User: A phenylalanine sits among the prolines, glycines and leucines at one side of this site on an antiterminator Q family protein from Serratia. How does the starting minibinder meet it?

Target sequence: MKLDMYEVLSRWGVWARESSGVDYPPIAAGFKGLLPPANSGKESCNDDDGLLIDGCVARLKKYKPDEYDLVIVHHVYGVSLRKIARIRRCSDGTIRKEMQIAEGFIMGILCMLNVQFGSIFN

Starting binder sequence: DDDDEEDDDEDILIEILIAFLLYEHGEIDPEEVIEILQYFKENAKNPELREAIEYFLRYFRDLLQ

In silico complex, binder last:
């Protein structure tokens, strides 16, 4: 079955932003009420899938912190990739490459764990 | 390019959140965070955003003492 890692991270991001048990980063908790609504029309996921991907994202944080930051800013904070590129003063291509690296890293973890991807999207 | 001042404050908030992520990773130190916060305080127009920046300025300055 084809797995769309961008969609996986999009649904995890909605889950992570709505979850009371997750802060990104903890010091920024005081700013979360100032964030614009970012998840218009986006689907979430169930807690089991959210926690599974959250564990993968925690490993991403350890080994690829720049790509982790991109995932958080884009999928949790809801910032467009174009705006991230502008803020970081790099090309759109650089940001897309970093996102692809993050997606591949998490896909590799899920493949090692023999995750059945049908359950992630249900 | 957009001239909307609300977008400018949104950009400021996002850049501050990115700075906090970098600080958590140890990529920048509290002095660098303070410099970023001071710069954006002068450009933020939303009073709630300015109040939050002032709070974090005191937080990071206390870490240096």
């Amino acid at each position: 079955m084809k797995l769309d890692m961008y969609e996986v991270l999009s649904r995890w991001g909605v889950w992570a932003r709505e979850s009371s048990g997750v802060d990104y980063p903890p010091i920024a908790a005081g700013f979360k009420g100032l964030l614009p609504p970012a998840n218009s029309g986006k689907e979430s996921c169930n807690d089991d899938d959210g926690l599974l991907i959250d564990g993968c994202v925690a490993r991403l944080k350890k080994y690829k912190p720049d790509e982790y930051d991109l995932v958080i800013v884009h999928h949790v904070y809801g910032v467009s990739l174009r705006k991230i590129a502008r803020i970081r003063r790099c090309s759109d291509g650089t940001i897309r490459k970093e996102m692809q690296i993050a997606e591949g890293f998490i896909m590799g973890i899920l493949c090692m764990l023999n995750v059945q991807f049908g359950s992630i999207f249900n | 390019d957009d001239d909307d001042e609300e977008d400018d404050d949104e950009d400021i908030l996002i850049e501050i959140l990115i700075a906090f992520l970098l600080y958590e990773h140890g990529e920048i130190d509290p002095e660098e965070v303070i410099e970023i916060l001071q710069y954006f305080k002068e450009n933020a127009k939303n009073p709630e955003l300015r109040e939050a920046i002032e709070y974090f300025l005191r937080y990071f300055r206390d870490l240096l003492q």

Reply: That is target F31, surrounded by binder L13, I16, L17 and F20 from helix 1 and A52 and F56 from helix 3. Helix 1 also forms salt bridges with target K61, K83 and R86. Every structure and binding outcome here comes from computation rather than experiment.

User: Is the first trial, F20->Y/F60->G, predicted to improve on the starting design?

Reply: No, it is a predicted step backward. Binder F20 lies against target I27, A28 and F31, and binder F60, in helix 3, also meets I27. The variant cannot be placed reliably, so its contacts are unknown. Either a hydroxyl on a greasy surface or a flexible glycine in a helix could be responsible.

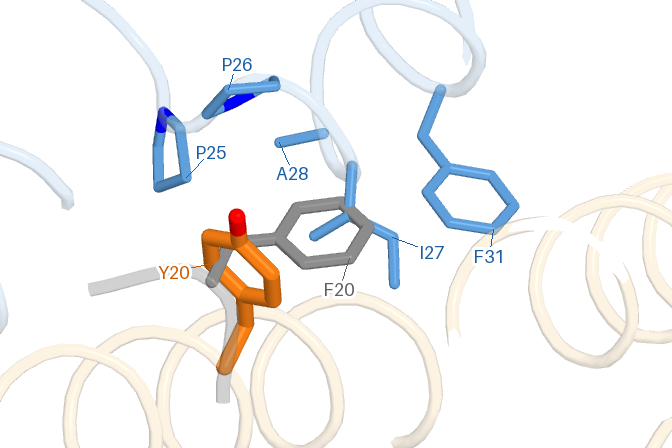
F20->Y is shown near target I27, A28 and F31, with the old side chain gray, the new one orange and target residues blue. Dashes in these pictures mark polar contacts in a single prediction; some don't hold up in repeat predictions, and the text doesn't count them.

User: How would you tag L22->R: better, worse or tie?

Reply: Better by a large predicted margin, and it is carried forward. In helix 1, binder L22 only grazes target D69, while the arginine sits close to target R88. Like charges ordinarily repel, so the contacts do not explain this gain.

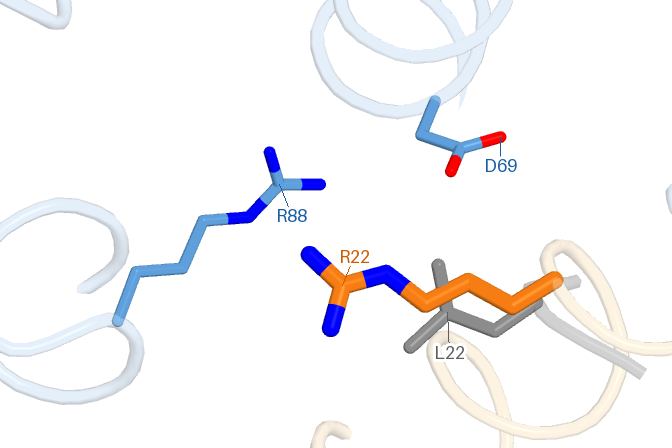
L22->R is shown with target D69 and R88.

User: In what direction, if any, would F20->E/E24->A move binding?

Reply: Downward in the prediction, so neither change stays. Glutamate at binder position 20 meets target P25 and I27 but lacks the ring's contact with F31. Alanine, further along helix 1, gives up the salt bridge to target K61. Both the charge on a nonpolar patch and the lost ion pair may cost something.

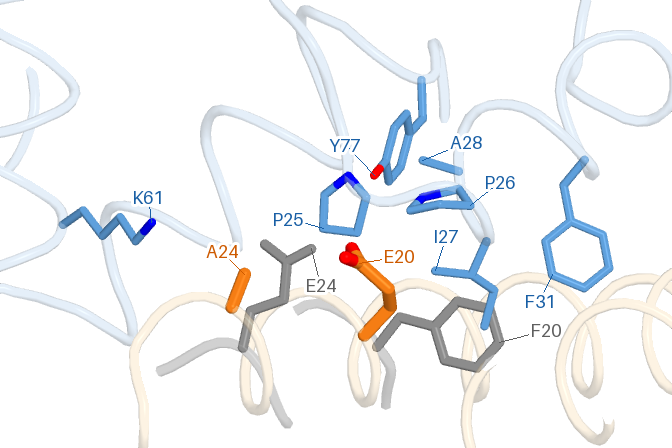
F20->E/E24->A is shown with target P25, I27, F31 and K61.

User: Would I18->F/E48->R make a stronger or weaker binder?

Reply: Stronger, as modelled, and both changes join R22 in the best design so far. Binder I18, in helix 1, scarcely reaches target V73 and I87, whereas phenylalanine rests against target D69, V73 and R88. In helix 3, arginine replaces a faint contact with target L34 by a hydrogen bond to the backbone of target G33. The ring plausibly fills spare room, but either change could supply the gain.

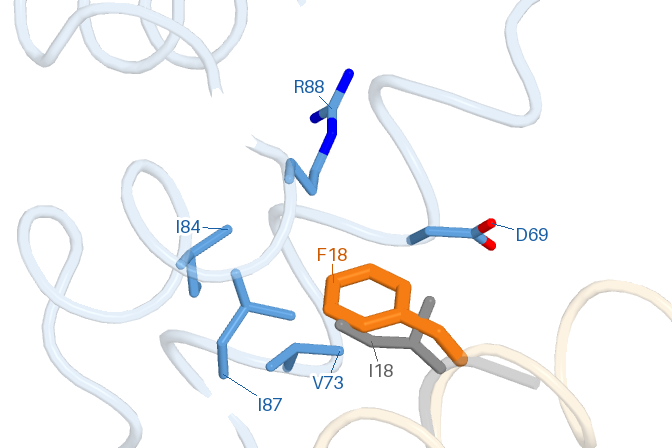
I18->F is shown among target D69, V73, I84, I87 and R88.

User: Is H25->R/K41->R expected to improve on the best design so far?

Reply: No, it is expected to bind less well. Binder H25, in helix 1, nestles against target K61, P65 and Y68 and hydrogen bonds to D69. Arginine makes a salt bridge with D69 but keeps only P65 of the other three, suggesting that the compact ring fits better. Binder position 41, in helix 2, makes no lasting target contact either way.

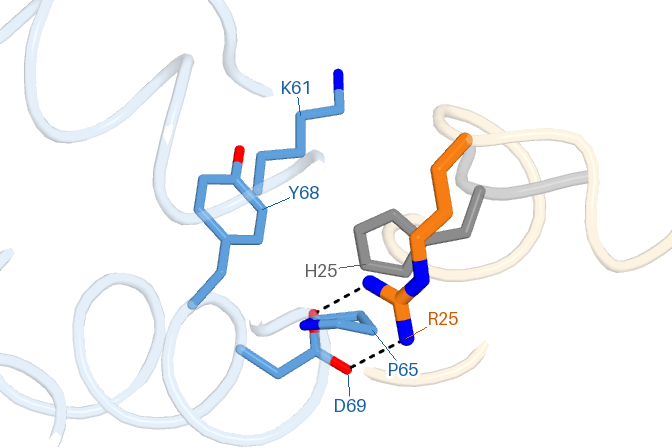
H25->R is shown with target K61, P65, Y68 and D69.

User: Better, worse or tie for L13->M/A19->L?

Reply: Better, by prediction, and both helix 1 changes are kept. Methionine touches the same target F31, L34 and L35 as leucine, and position 19 stays off the interface. Nearby, binder L17 gains target I27 and binder L21 gains target I72, though other contacts lapse. A flexible methionine may let the helix settle differently, but its effect cannot be separated from that of L19.

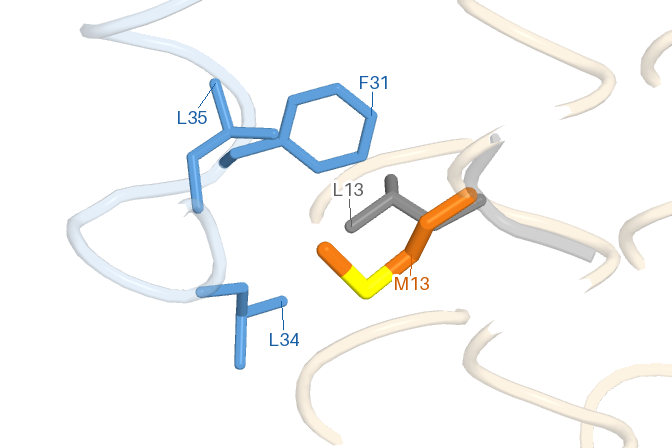
L13->M is shown beside target F31, L34 and L35.

User: Which way, if any, would F20->Q/H25->R move binding?

Reply: Downward, as computed. Glutamine retains target P25 and I27 but offers these nonpolar residues a polar amide. Arginine again pairs with target D69 while losing K61 and Y68. Binder E24 also loses its salt bridge, and binder F18 loses target I87 and R88, so the cost may be spread along the helix.

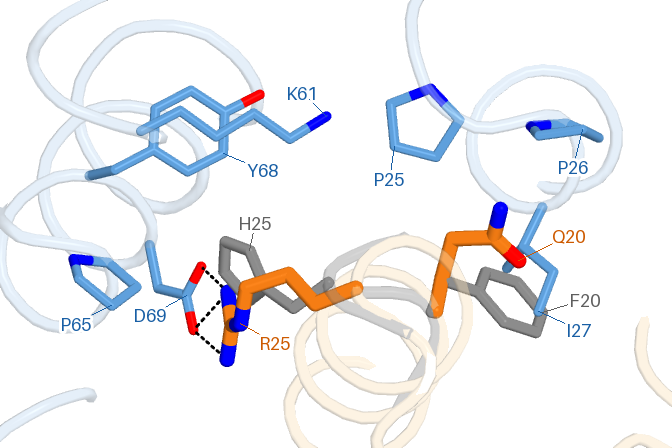
F20->Q/H25->R is shown with target P25, I27, K61, Y68 and D69.

User: Would you call F20->E/L63->F stronger or weaker?

Reply: Weaker, in the prediction. Glutamate keeps target I27 but loses P25, and binder position 63, in helix 3, has no consistent target contact before or after. A carboxylate probably suits this hydrophobic patch poorly, although an effect of F63 within the binder remains possible.

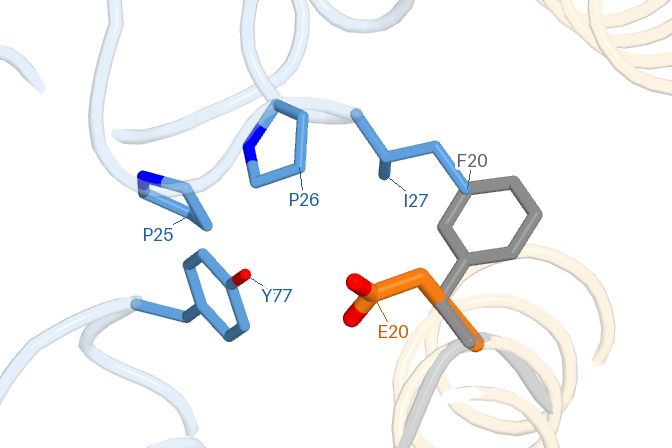
F20->E is shown with target P25, P26, I27 and Y77.

User: Is E10->W/E15->A a predicted improvement?

Reply: No, predicted binding is roughly equal, and the best design so far stays. Early in helix 1, tryptophan trades a salt bridge with target K83 for contact with target P36, while alanine nearly lets go of target I87. Either gains offset losses or these glutamates contribute little.

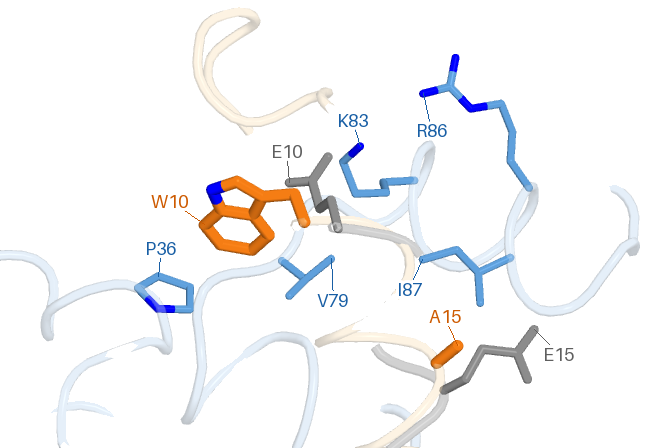
E10->W/E15->A is shown with target P36, K83 and I87.

User: Which tag fits E15->W/F60->Q: better, worse or tie?

Reply: Worse, as modelled. Tryptophan leans on target I87 just as glutamate does, while glutamine loses the contact binder F60 has with target P25. The binder also shifts on the target, and its L17 parts from target I27 and V73. Either added bulk or the missing ring could cause that shift.

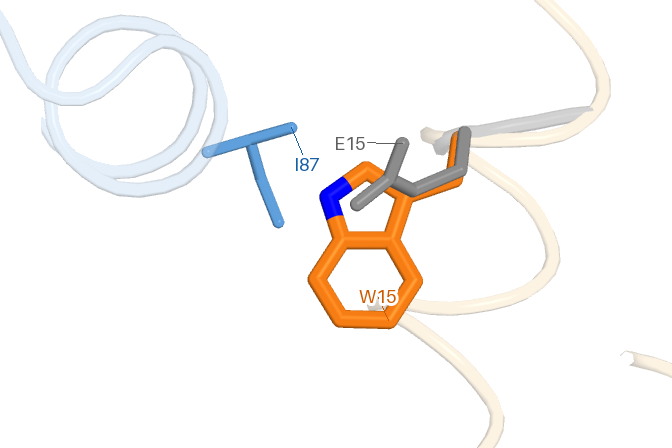
E15->W is shown next to target I87.

User: In what direction would H25->R/F56->A take binding?

Reply: Downward, by prediction. Arginine forms its salt bridge to target D69 but loses Y68. Binder F56 covers target I27, G30 and F31, a surface that alanine hardly reaches, and binder M13 loses target F31 and L35. Thinner hydrophobic packing plausibly contributes.

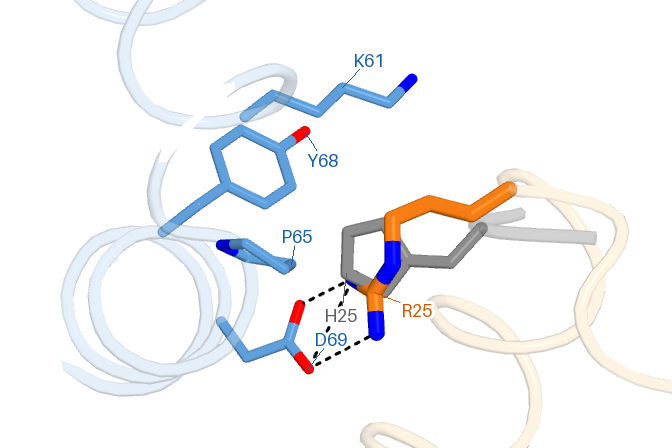
H25->R is shown amid target K61, P65, Y68 and D69.

User: With L17->R/L21->I, is the binder stronger or weaker?

Reply: Far weaker, in the prediction. Binder L17 lies against target I27, V73 and Y77, and binder L21 against target D69 and I72. No dependable bound arrangement emerges for the variant. Burying a charge in the middle of the interface is a likely cause, though the differently branched isoleucine may add to it.

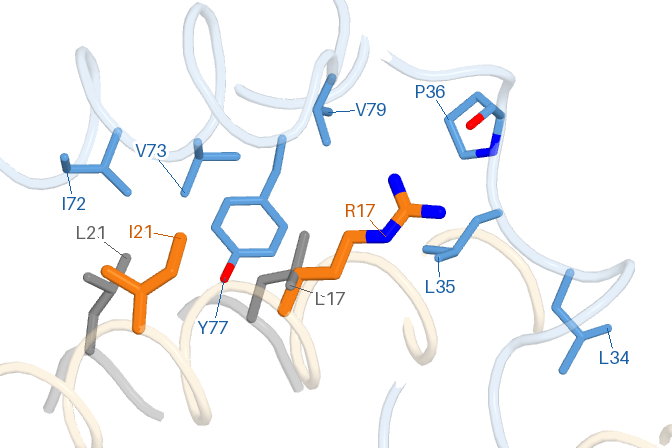
L17->R/L21->I is shown with target L35, I72, V73 and Y77.

User: Is I14->L/L21->F predicted to beat the best design so far?

Reply: No, it is a predicted setback. Leucine at position 14 of helix 1 keeps target V79 and I87. Phenylalanine reaches beyond target D69 and I72 to Y24, P25, Y68 and V73, but binder F20 loses P25 and binder H25 loses Y68. The larger ring may gain its contacts by displacing its neighbours.

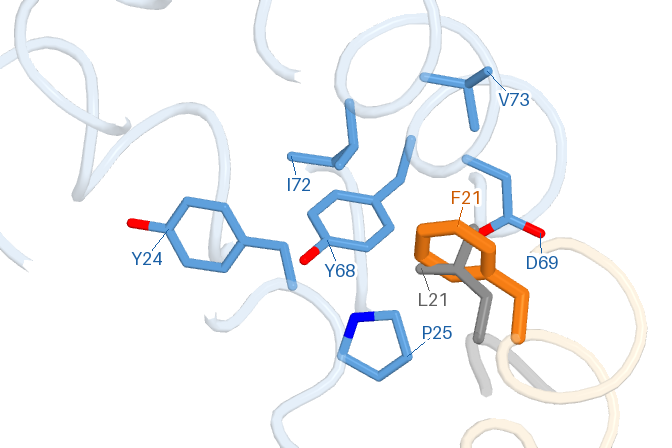
L21->F is shown with target Y24, P25, Y68, D69, I72 and V73.

User: Is E24->V/E51->V better, worse or a tie?

Reply: A computed tie, so it is not adopted. Valine at binder position 24 loses the salt bridge to target K61 and only brushes the surface, while position 51, in helix 3, has no regular target partner. That ion pair appears dispensable here, which hints that F20->E is the costlier half of F20->E/E24->A.

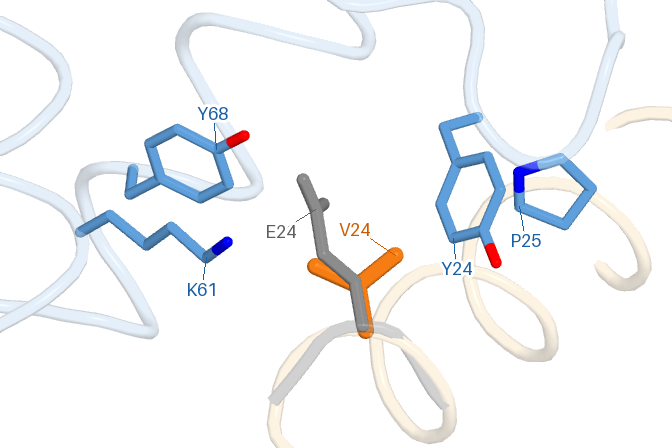
E24->V is shown with target Y24, P25, K61 and Y68.

User: Where would R48->V/L49->M move binding?

Reply: Predicted binding stays put, as does the best design so far. In helix 3, valine keeps target L34 but loses arginine's hydrogen bond, now to the backbone of target K32. Methionine sits more fully on target F31 and L34 than leucine does, which may compensate.

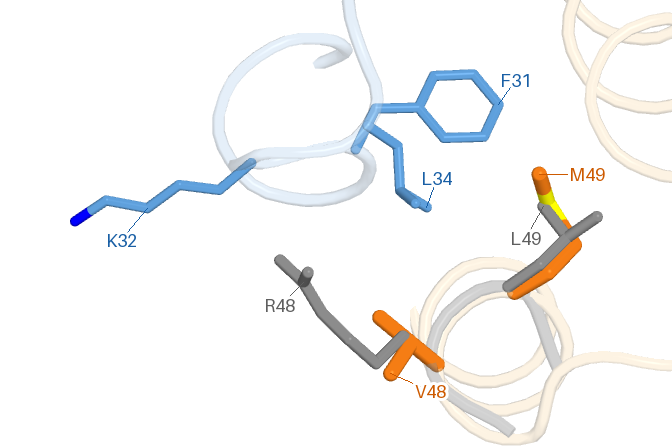
R48->V/L49->M is shown with target F31, K32 and L34.

User: Would L21->V/L63->M give a stronger or weaker binder?

Reply: Weaker, as modelled. Valine keeps target D69 and I72 and adds Y68, but binder L17 loses target V73 and binder F18 loses target I87. Binder position 63 remains off the interface. The shorter, beta-branched valine may alter how helix 1 sits, though the trial does not isolate it.

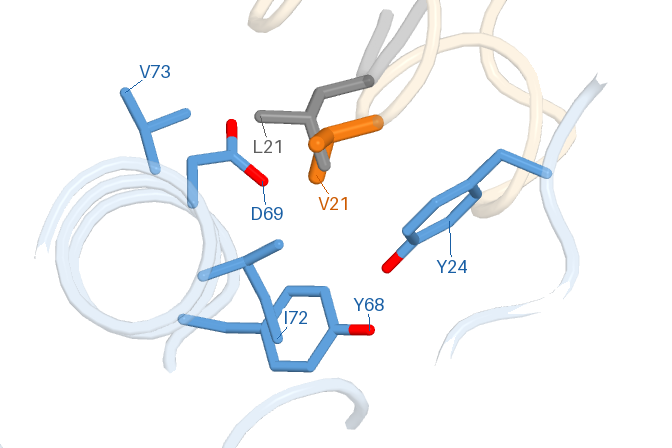
L21->V is shown with target Y68, D69, I72 and V73.

User: Which design is best overall, and what does this target want from a binder?

Reply: The best carries L13->M/I18->F/A19->L/L22->R/E48->R. It is predicted to bind far better than the start, with a confidently modelled interface.

Final sequence: DDDDEEDDDEDIMIEILFLFLRYEHGEIDPEEVIEILQYFKENAKNPRLREAIEYFLRYFRDLLQ

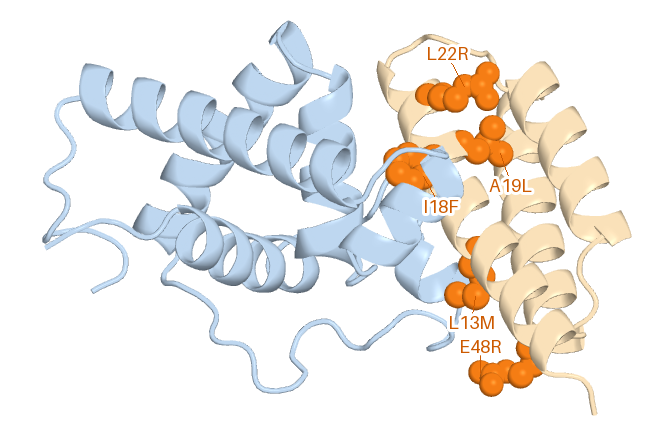
The whole final complex is shown with the target pale blue, the binder pale orange and side chains that differ from the start as orange spheres.

The predictions favor a hydrophobic face on binder helix 1: methionine at 13 against target F31, L34 and L35, leucine at 17 against target I27, V73 and Y77, and leucine at 21 against target I72. Alongside them, they favor phenylalanine at 18 by target V73, I84 and I87, phenylalanine at 20 on target P25 and I27, and histidine at 25 by target Y68 and D69. From helix 3, the aromatic Y55, F56, Y59 and F60 cover the target stretch from Y24 to F31.

Arginine at binder position 22 is the only change with an isolated predicted benefit, and its cause is unclear. The salt bridges of binder E10 and E24 and the hydrogen bond of binder R48 look replaceable. The predictions disfavor variants with a charge at binder position 17, more polar residues at 20, larger or beta-branched ones at 21, arginine at 25, or no ring at 56 or 60, although each of these lessons rests on paired changes.